User: My target is a globin family profile domain-containing protein from a viral metagenome: MSALGAFNTQLIRFFEELVETYPEERDIKLGLEGLQATKKINPKLILDMFYEHVYHDLHDAIANEDEQAVIAFAKSKINSQFNEMSSALLIFDKHWSSMNDSNQKSIWNYLKVLCALCNRARTARLGA

My starting design is a 73-residue minibinder: NHMSLSEFDVFSLIYVLFAPLMEALIYDYGDEELLEKYERIMEEGGGKLSREEFRELLREIEEEAEEIVAENN

A model of the two together, with the target as the first chain:
């Protein structure tokens, strides 16, 4: 499996597990459907957007499981892109008490693998 | 206040990743009507989206992407 193929598969798997964990959250399912559709027509686009908007700024913080750095970055990006930040925070508060340590570790592991695959896929394409 | 990665970062990453992905899909694959709709929404919102506008636009471009896939198969 190519590095690009491995990256797309892992990202879709991540969203599949998120949908299973939070079946009531429409935005997660919509995101999964978006990934599946985009993979069929332009799988490189998914990698490019993850590299440019997630990997570039967060790969070090993810590697160190630096929760505060990841949260601070995400808040800043959401505030720059959306008018209704308080609504997003209410969704997050809704799930706060239900998260267990196993789910948190699984999410960290997914993010670390995605960053590694992203780097491998980008390096292979650039010949670096 | 202590927030876990999984609660905030899951939903935040959806928006951080999917806003630019949606825009790229609209410019690359959206029809003229969807592109004009997107540009009007962004102009009226000062370069920002409401969550409902995001959901609407993302669903529309996903439907167009599935049509493209169906036509090419």
């Amino acid at each position: 499996m190519s590095a690009l193929g491995a990256f797309n598969t892992q990202l879709i798997r991540f969203f599949e597990e998120l949908v299973e964990t939070y079946p009531e959250e429409r935005d997660i399912k919509l995101g999964l459907e978006g990934l599946q559709a985009t993979k069929k027509i332009n799988p490189k686009l998914i990698l490019d957007m993850f590299y440019e908007h997630v990997y570039h700024d967060l790969h070090d913080a993810i590697a160190n499981e630096d929760e505060q750095a990841v949260i601070a970055f995400a808040k800043s990006k959401i505030n720059s892109q959306f008018n209704e930040m308080s609504s997003a925070l209410l969704i997050f508060d809704k799930h706060w008490s239900s998260m267990n340590d196993s789910n948190q570790k699984s999410i960290w592991n997914y993010l670390k693998v995605l960053c590694a695959l992203c780097n491998r896929a980008r390096t292979a394409r650039l010949g670096a | 206040n202590h927030m876990s990665l999984s609660e905030f970062d899951v939903f935040s990453l959806i928006y951080v990743l999917f806003a630019p992905l949606m825009e790229a899909l609209i410019y690359d694959y959206g029809d003229e009507e969807l592109l004009e709709k997107y540009e009007r929404i962004m102009e009226e919102g000062g370069g920002k989206l409401s969550r409902e506008e995001f959901r609407e636009l993302l669903r529309e471009i996903e439907e167009e992407a599935e049509e493209i896939v169906a036509e090419n198969n």

How does it sit?

Model: Its first helix lies along the target's helices, with F11, I14, L17 and F18 against a hydrophobic surface that includes target F15, I28, M49 and F92. Binder loop residues K48 and L49 meet the target around F82, and the third helix runs past target L30 to K40. All structures and binding outcomes here are computed, not measured.

User: Is the binder mutation A65L expected to keep, gain or lose binding?

Model: It is likely to gain binding. On the third helix, alanine only grazes target A37 and I41, whereas leucine rests against both, probably filling spare room. This becomes the working design, the baseline for comparison until something improves on it.

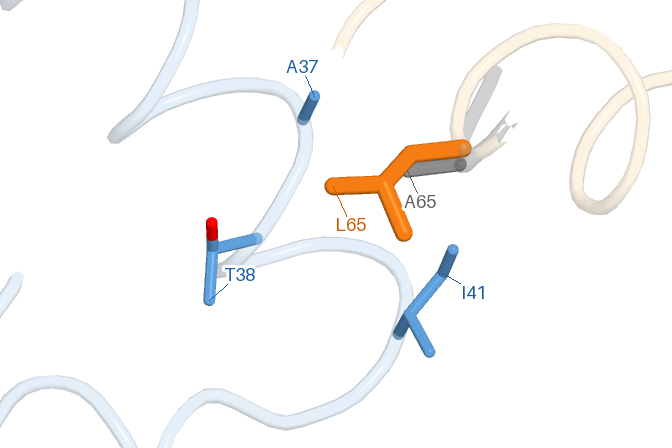
A65L beside target A37, T38 and I41, with the old side chain gray, the new one orange and target residues blue. Only one of the repeated predictions is pictured each time, with dashes for its possible hydrogen bonds; the text goes by what most predictions agree on, which may be fewer bonds.

User: Which direction does predicted affinity move with S6L, I14Q and Y29I?

Model: Downward. Loop residue L6 gains contact with target I107 and W108, but on the first helix I29 loses tyrosine's hydrogen bond to target N42, and Q14 puts a polar amide against target F15 and I28. Either could outweigh the gain.

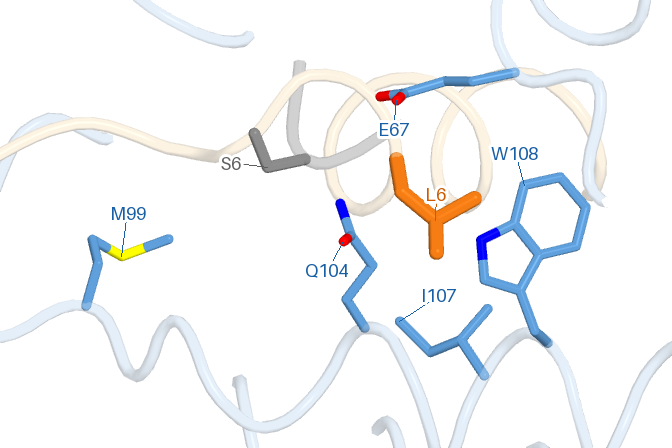
S6L with target E67, Q104, I107 and W108.

User: Would F18T, K48L and R51H tighten or loosen the modelled grip?

Model: Neither, likely, so the working design stays. T18 loses target G31 and L35, and L48 loses a hydrogen bond to target N79. H51 trades a salt bridge with target D27 for contacts with F82 and E84, which may compensate.

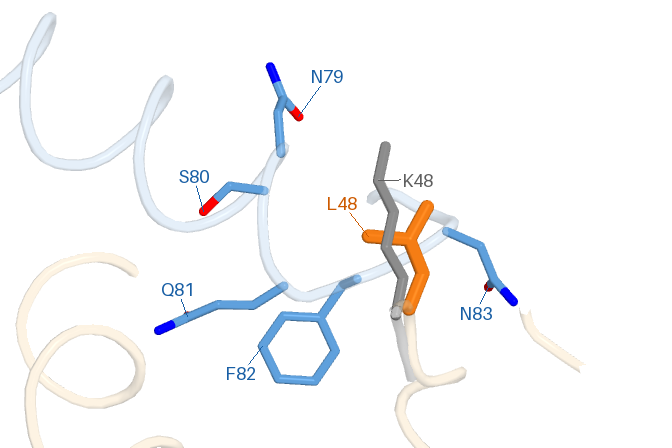
K48L with target N79 through N83.

User: Tell me if A19S with L25V compromises predicted binding.

Model: Yes, it is predicted to suffer. On the first helix, S19 still meets target F82, but the shorter V25 scarcely reaches target T38 and L45, a plausible cause.

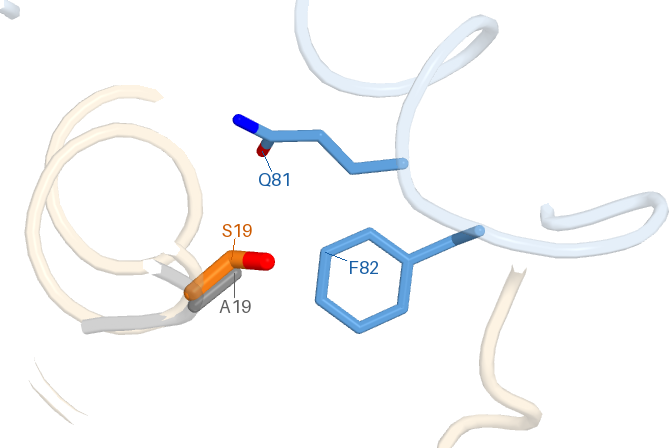
A19S with target Q81 and F82.

User: Are L5V, L49S and R51H expected to increase affinity?

Model: No; a large decrease is expected. Beforehand, L5 contacts target E67 and W108, L49 lies against target F82, and R51 pairs with target D27. The variant cannot be placed reliably, so its contacts are unknown. Since R51H is tolerated in another combination, suspicion leans toward the two loop mutations.

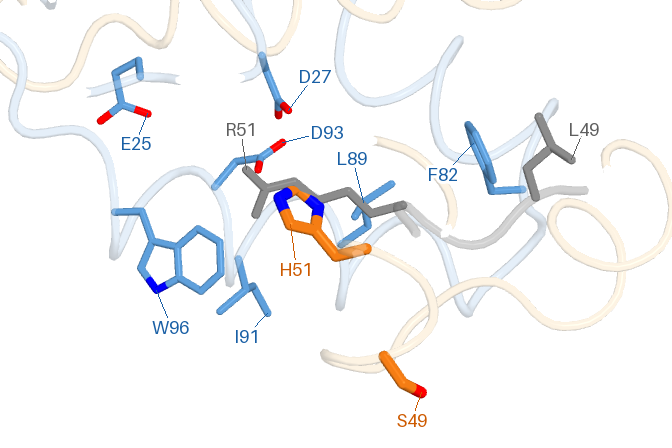
R51H and L49S with target E25, D27, F82 and I91.

User: Is a design with D9L, L13I and L65F expected to keep, gain or lose binding?

Model: It is likely to lose a great deal. Yet loop residue L9 gains target V70, I107 and W108, I13 keeps target L111, and F65 adds target T38. A few contacts vanish elsewhere, including binder L5's hydrogen bond to target E67, but they do not clearly explain so large a drop.

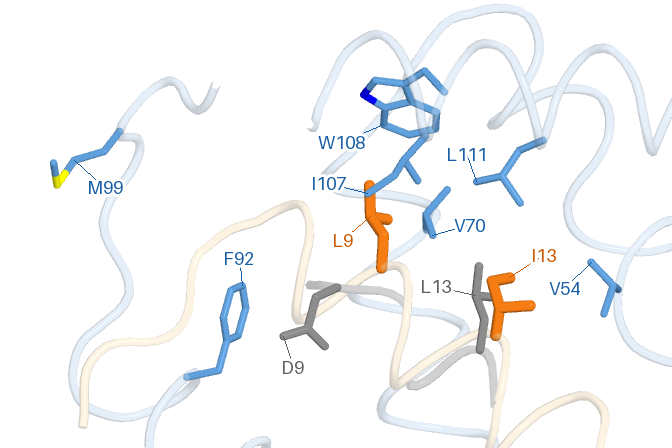
D9L and L13I with target V70, I107, W108 and L111.

User: Which way does computed affinity move with L49K alone?

Model: Sharply downward, and no dependable binding arrangement emerges. L49 makes backbone hydrogen bonds with target Q81 and N83 while its side chain covers F82. Lysine has the same backbone, which suggests that the hydrophobic side chain holds this loop in place.

User: And which way does it move with E7D, F18Y and Y29R?

Model: Predicted affinity falls steeply, and the new contacts cannot be modelled with confidence. E7 has no lasting contact to lose, but F18 nestles against target F15, G31 and L35, where a hydroxyl may fit poorly. Arginine also replaces the tyrosine that holds target I41 and N42.

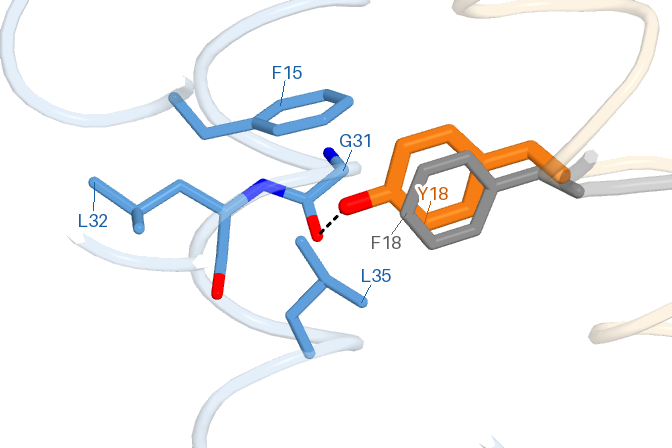
F18Y with target F15, G31 and L35.



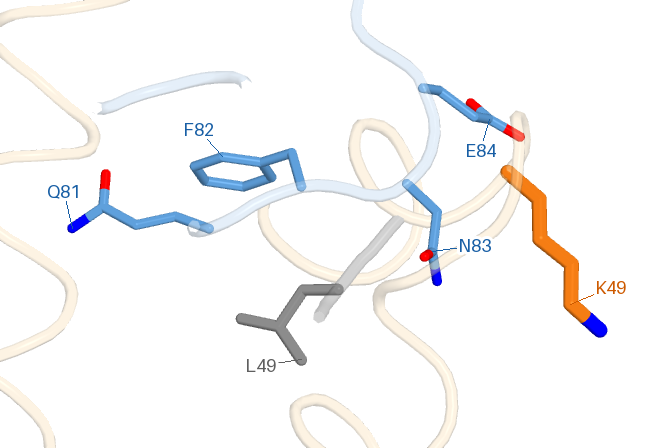
L49K laid onto the working design's pose, with target Q81 through E84.

User: Would E7V, Y15L and E62K tighten or loosen the predicted grip?

Model: Neither, likely. V7 picks up target Y22, and K62 turns a repulsion with target E33 into a salt bridge. L15 loses tyrosine's hydrogen bond to target D27, so gains and losses may cancel. None is carried forward.

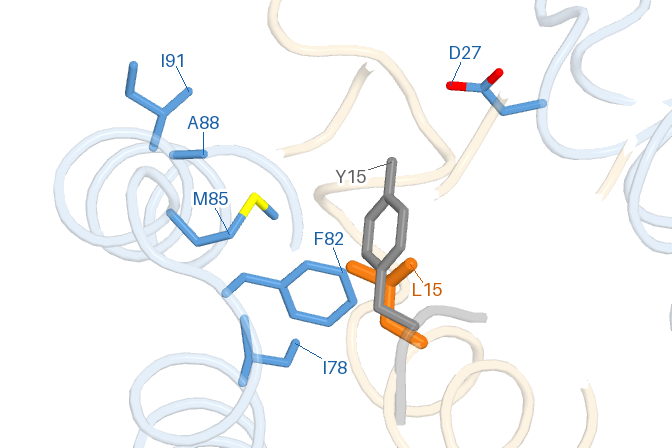
Y15L with target D27, I78 and F82.

User: Tell me if L5K, L17F and D28Q compromise binding.

Model: They don't; they are predicted to strengthen it. F17 keeps target M49 and F50 and also reaches L11, L35 and V54, as though filling a hydrophobic pocket. Q28 adds a hydrogen bond to target N42, while K5 lets go of target E67 and W108. Their separate effects are unknown, and all three join the working design.

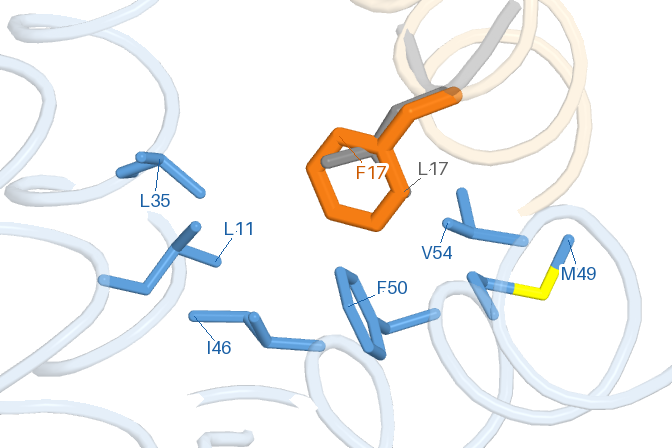
L17F with target L11, L35, M49, F50 and V54.

User: Are A24Y and K48S expected to increase affinity?

Model: No; a decrease is expected. On the first helix, Y24 keeps target L45 but loses M49, perhaps because the ring is too bulky. S48 loses target S80, Q81 and the hydrogen bond to N79.

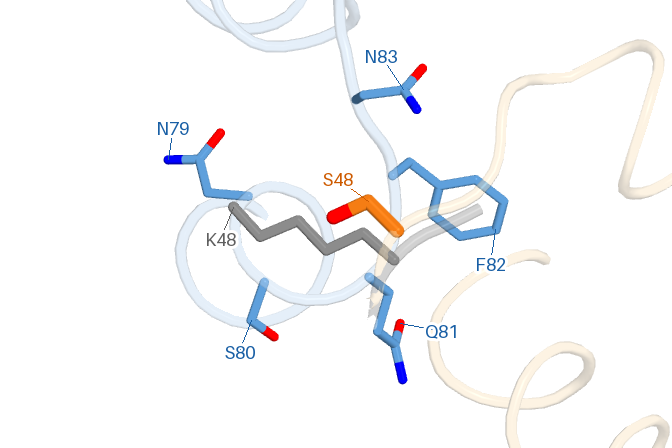
K48S with target N79 through N83.

User: Should F11L with K48Y keep, gain or lose predicted binding?

Model: It is likely to keep it, and the working design stays. Binder L11 retains target F92 and exchanges I28 and H95 for M99. Y48 loses the bond to target N79 but still spans S80 through N83, so that coverage may matter more.

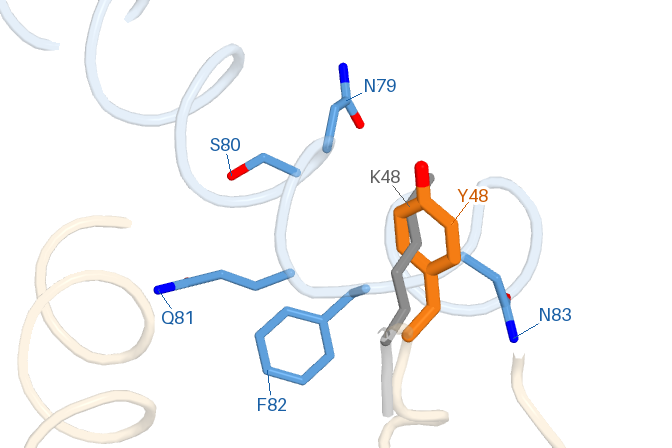
K48Y with target N79 through N83.

User: Which direction does modelled affinity move with I14F and E62V?

Model: Upward. F14 keeps target F15 and I28 and extends to D27 and G31. V62 still lies against target L30, E33 and G34, without placing a negative charge beside E33. Fuller packing and less repulsion may each help, and both mutations enter the working design.

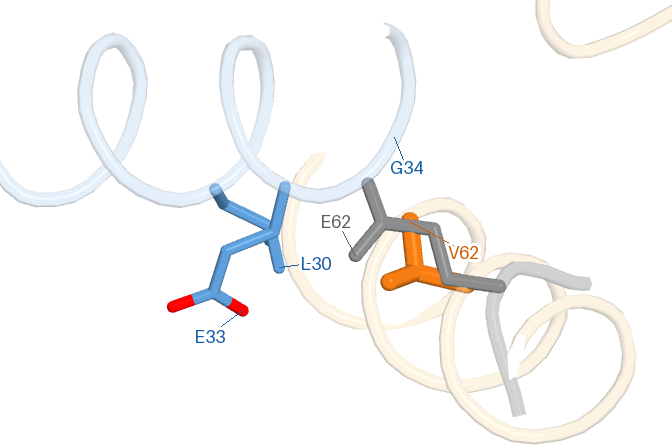
E62V with target L30, E33 and G34.

User: Would R51K tighten or loosen the computed grip?

Model: Neither, likely, so arginine stays. On the third helix it forms salt bridges with target E25 and D27, whereas lysine only brushes D27 and F82. Those bridges seem dispensable.

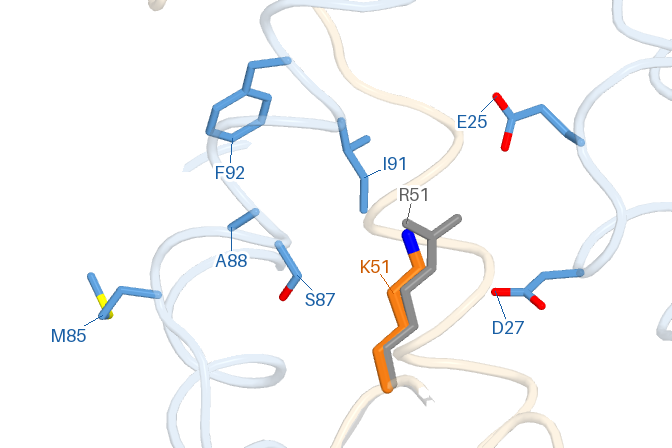
R51K with target E25, D27 and M85.

User: Tell me if V10Y, F14T and Y15V compromise binding.

Model: Yes, predicted binding weakens. Y10 loses valine's contact with target I107, T14 hardly reaches target F15, and V15 loses the hydrogen bond to target D27. The binder also shifts, possibly because two central rings are gone.

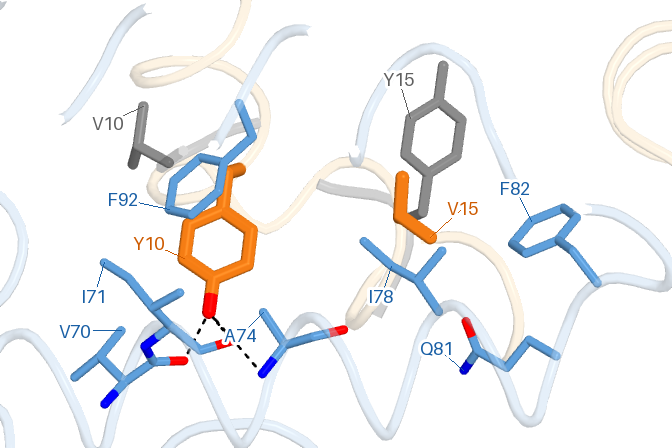
Y15V and V10Y with target V70, I78, F82 and F92.

User: Is L13V with Y15V expected to increase affinity?

Model: No; it is expected to fall. V13 loses target L111 and only skims V70. V15 keeps target F82 but gives up D27, M85 and F92. Valine may be too short at either position.

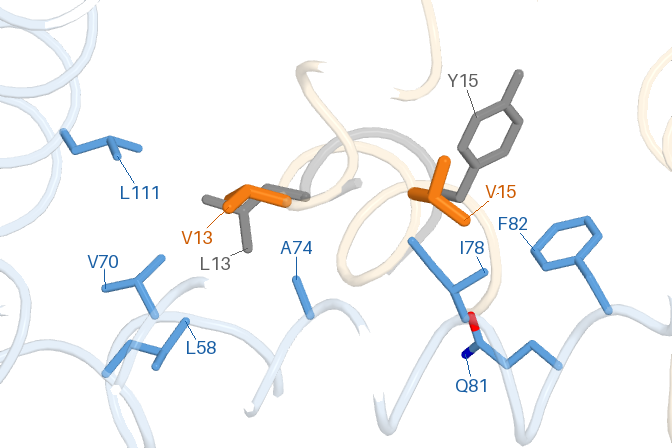
Y15V and L13V with target V70, F82 and L111.

User: Is a design with K48M and F54W expected to keep, gain or lose binding?

Model: It is likely to lose binding. M48 loses target F82 and the bond to N79, while W54, on the third helix, keeps target F82 and adds D27. Other designs tolerate losing that bond, so the missing F82 contact or tryptophan's bulk seems more likely responsible.

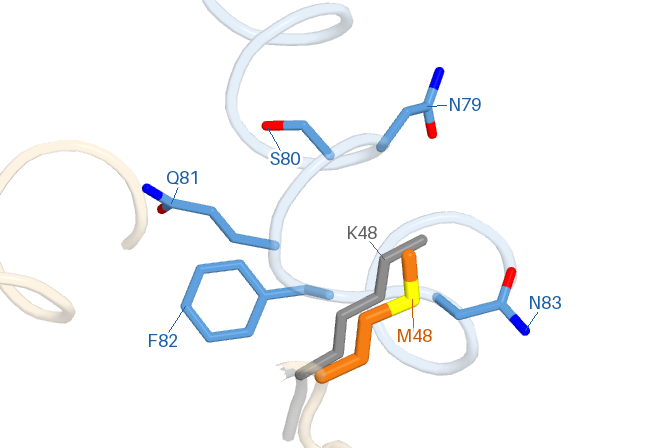
K48M with target N79 through N83.

User: Which direction does predicted affinity move with L25S and L58I?

Model: Downward. Small, polar S25 loses target T38 and nearly loses L45, echoing the design with L25V. I58 keeps target L30, though binder V62 slips off it, so either mutation could contribute.

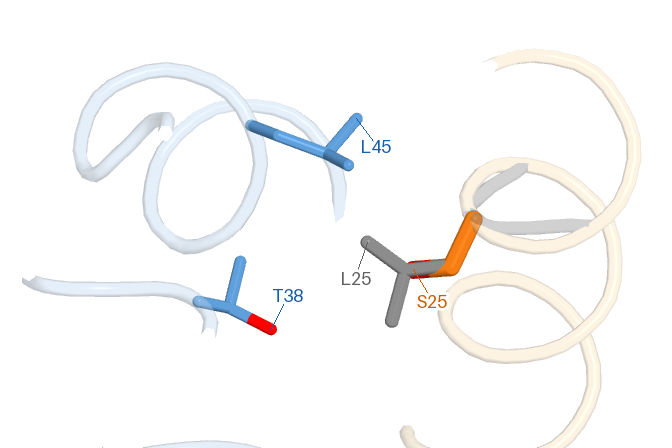
L25S with target T38 and L45.

User: Which design is best overall?

Model: The one carrying L5K, I14F, L17F, D28Q, E62V and A65L, predicted to bind far better than the start: NHMSKSEFDVFSLFYVFFAPLMEALIYQYGDEELLEKYERIMEEGGGKLSREEFRELLREIVEELEEIVAENN

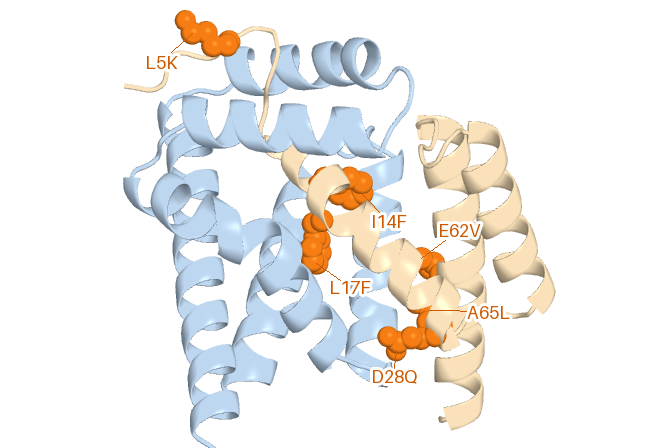
The final complex, with the target pale blue, the binder pale orange and side chains that differ from the start as orange spheres.

User: What does this target want from a binder?

Model: The predictions favor a first helix rich in large hydrophobic side chains. That means phenylalanines at binder positions 14, 17 and 18 against the surface around target F15, L35 and F50, with leucines at 13 and 25. Binder Y15 supplies a hydrogen bond to target D27, and Q28 and Y29 supply them to target N42.

In the binder's loop, they favor leucine at 49 against target F82, and a side chain at 48 that covers target S80 through N83. On the third helix, they favor leucine at 65 and an uncharged valine at 62 beside target E33, while position 51 is more forgiving.

They disfavor lysine at 49, and generally disfavor combinations that shrink the first helix's contact residues or make them polar. Extra bulk is no guarantee either, since the designs containing Y24, W54 or F65 are all predicted to bind less well.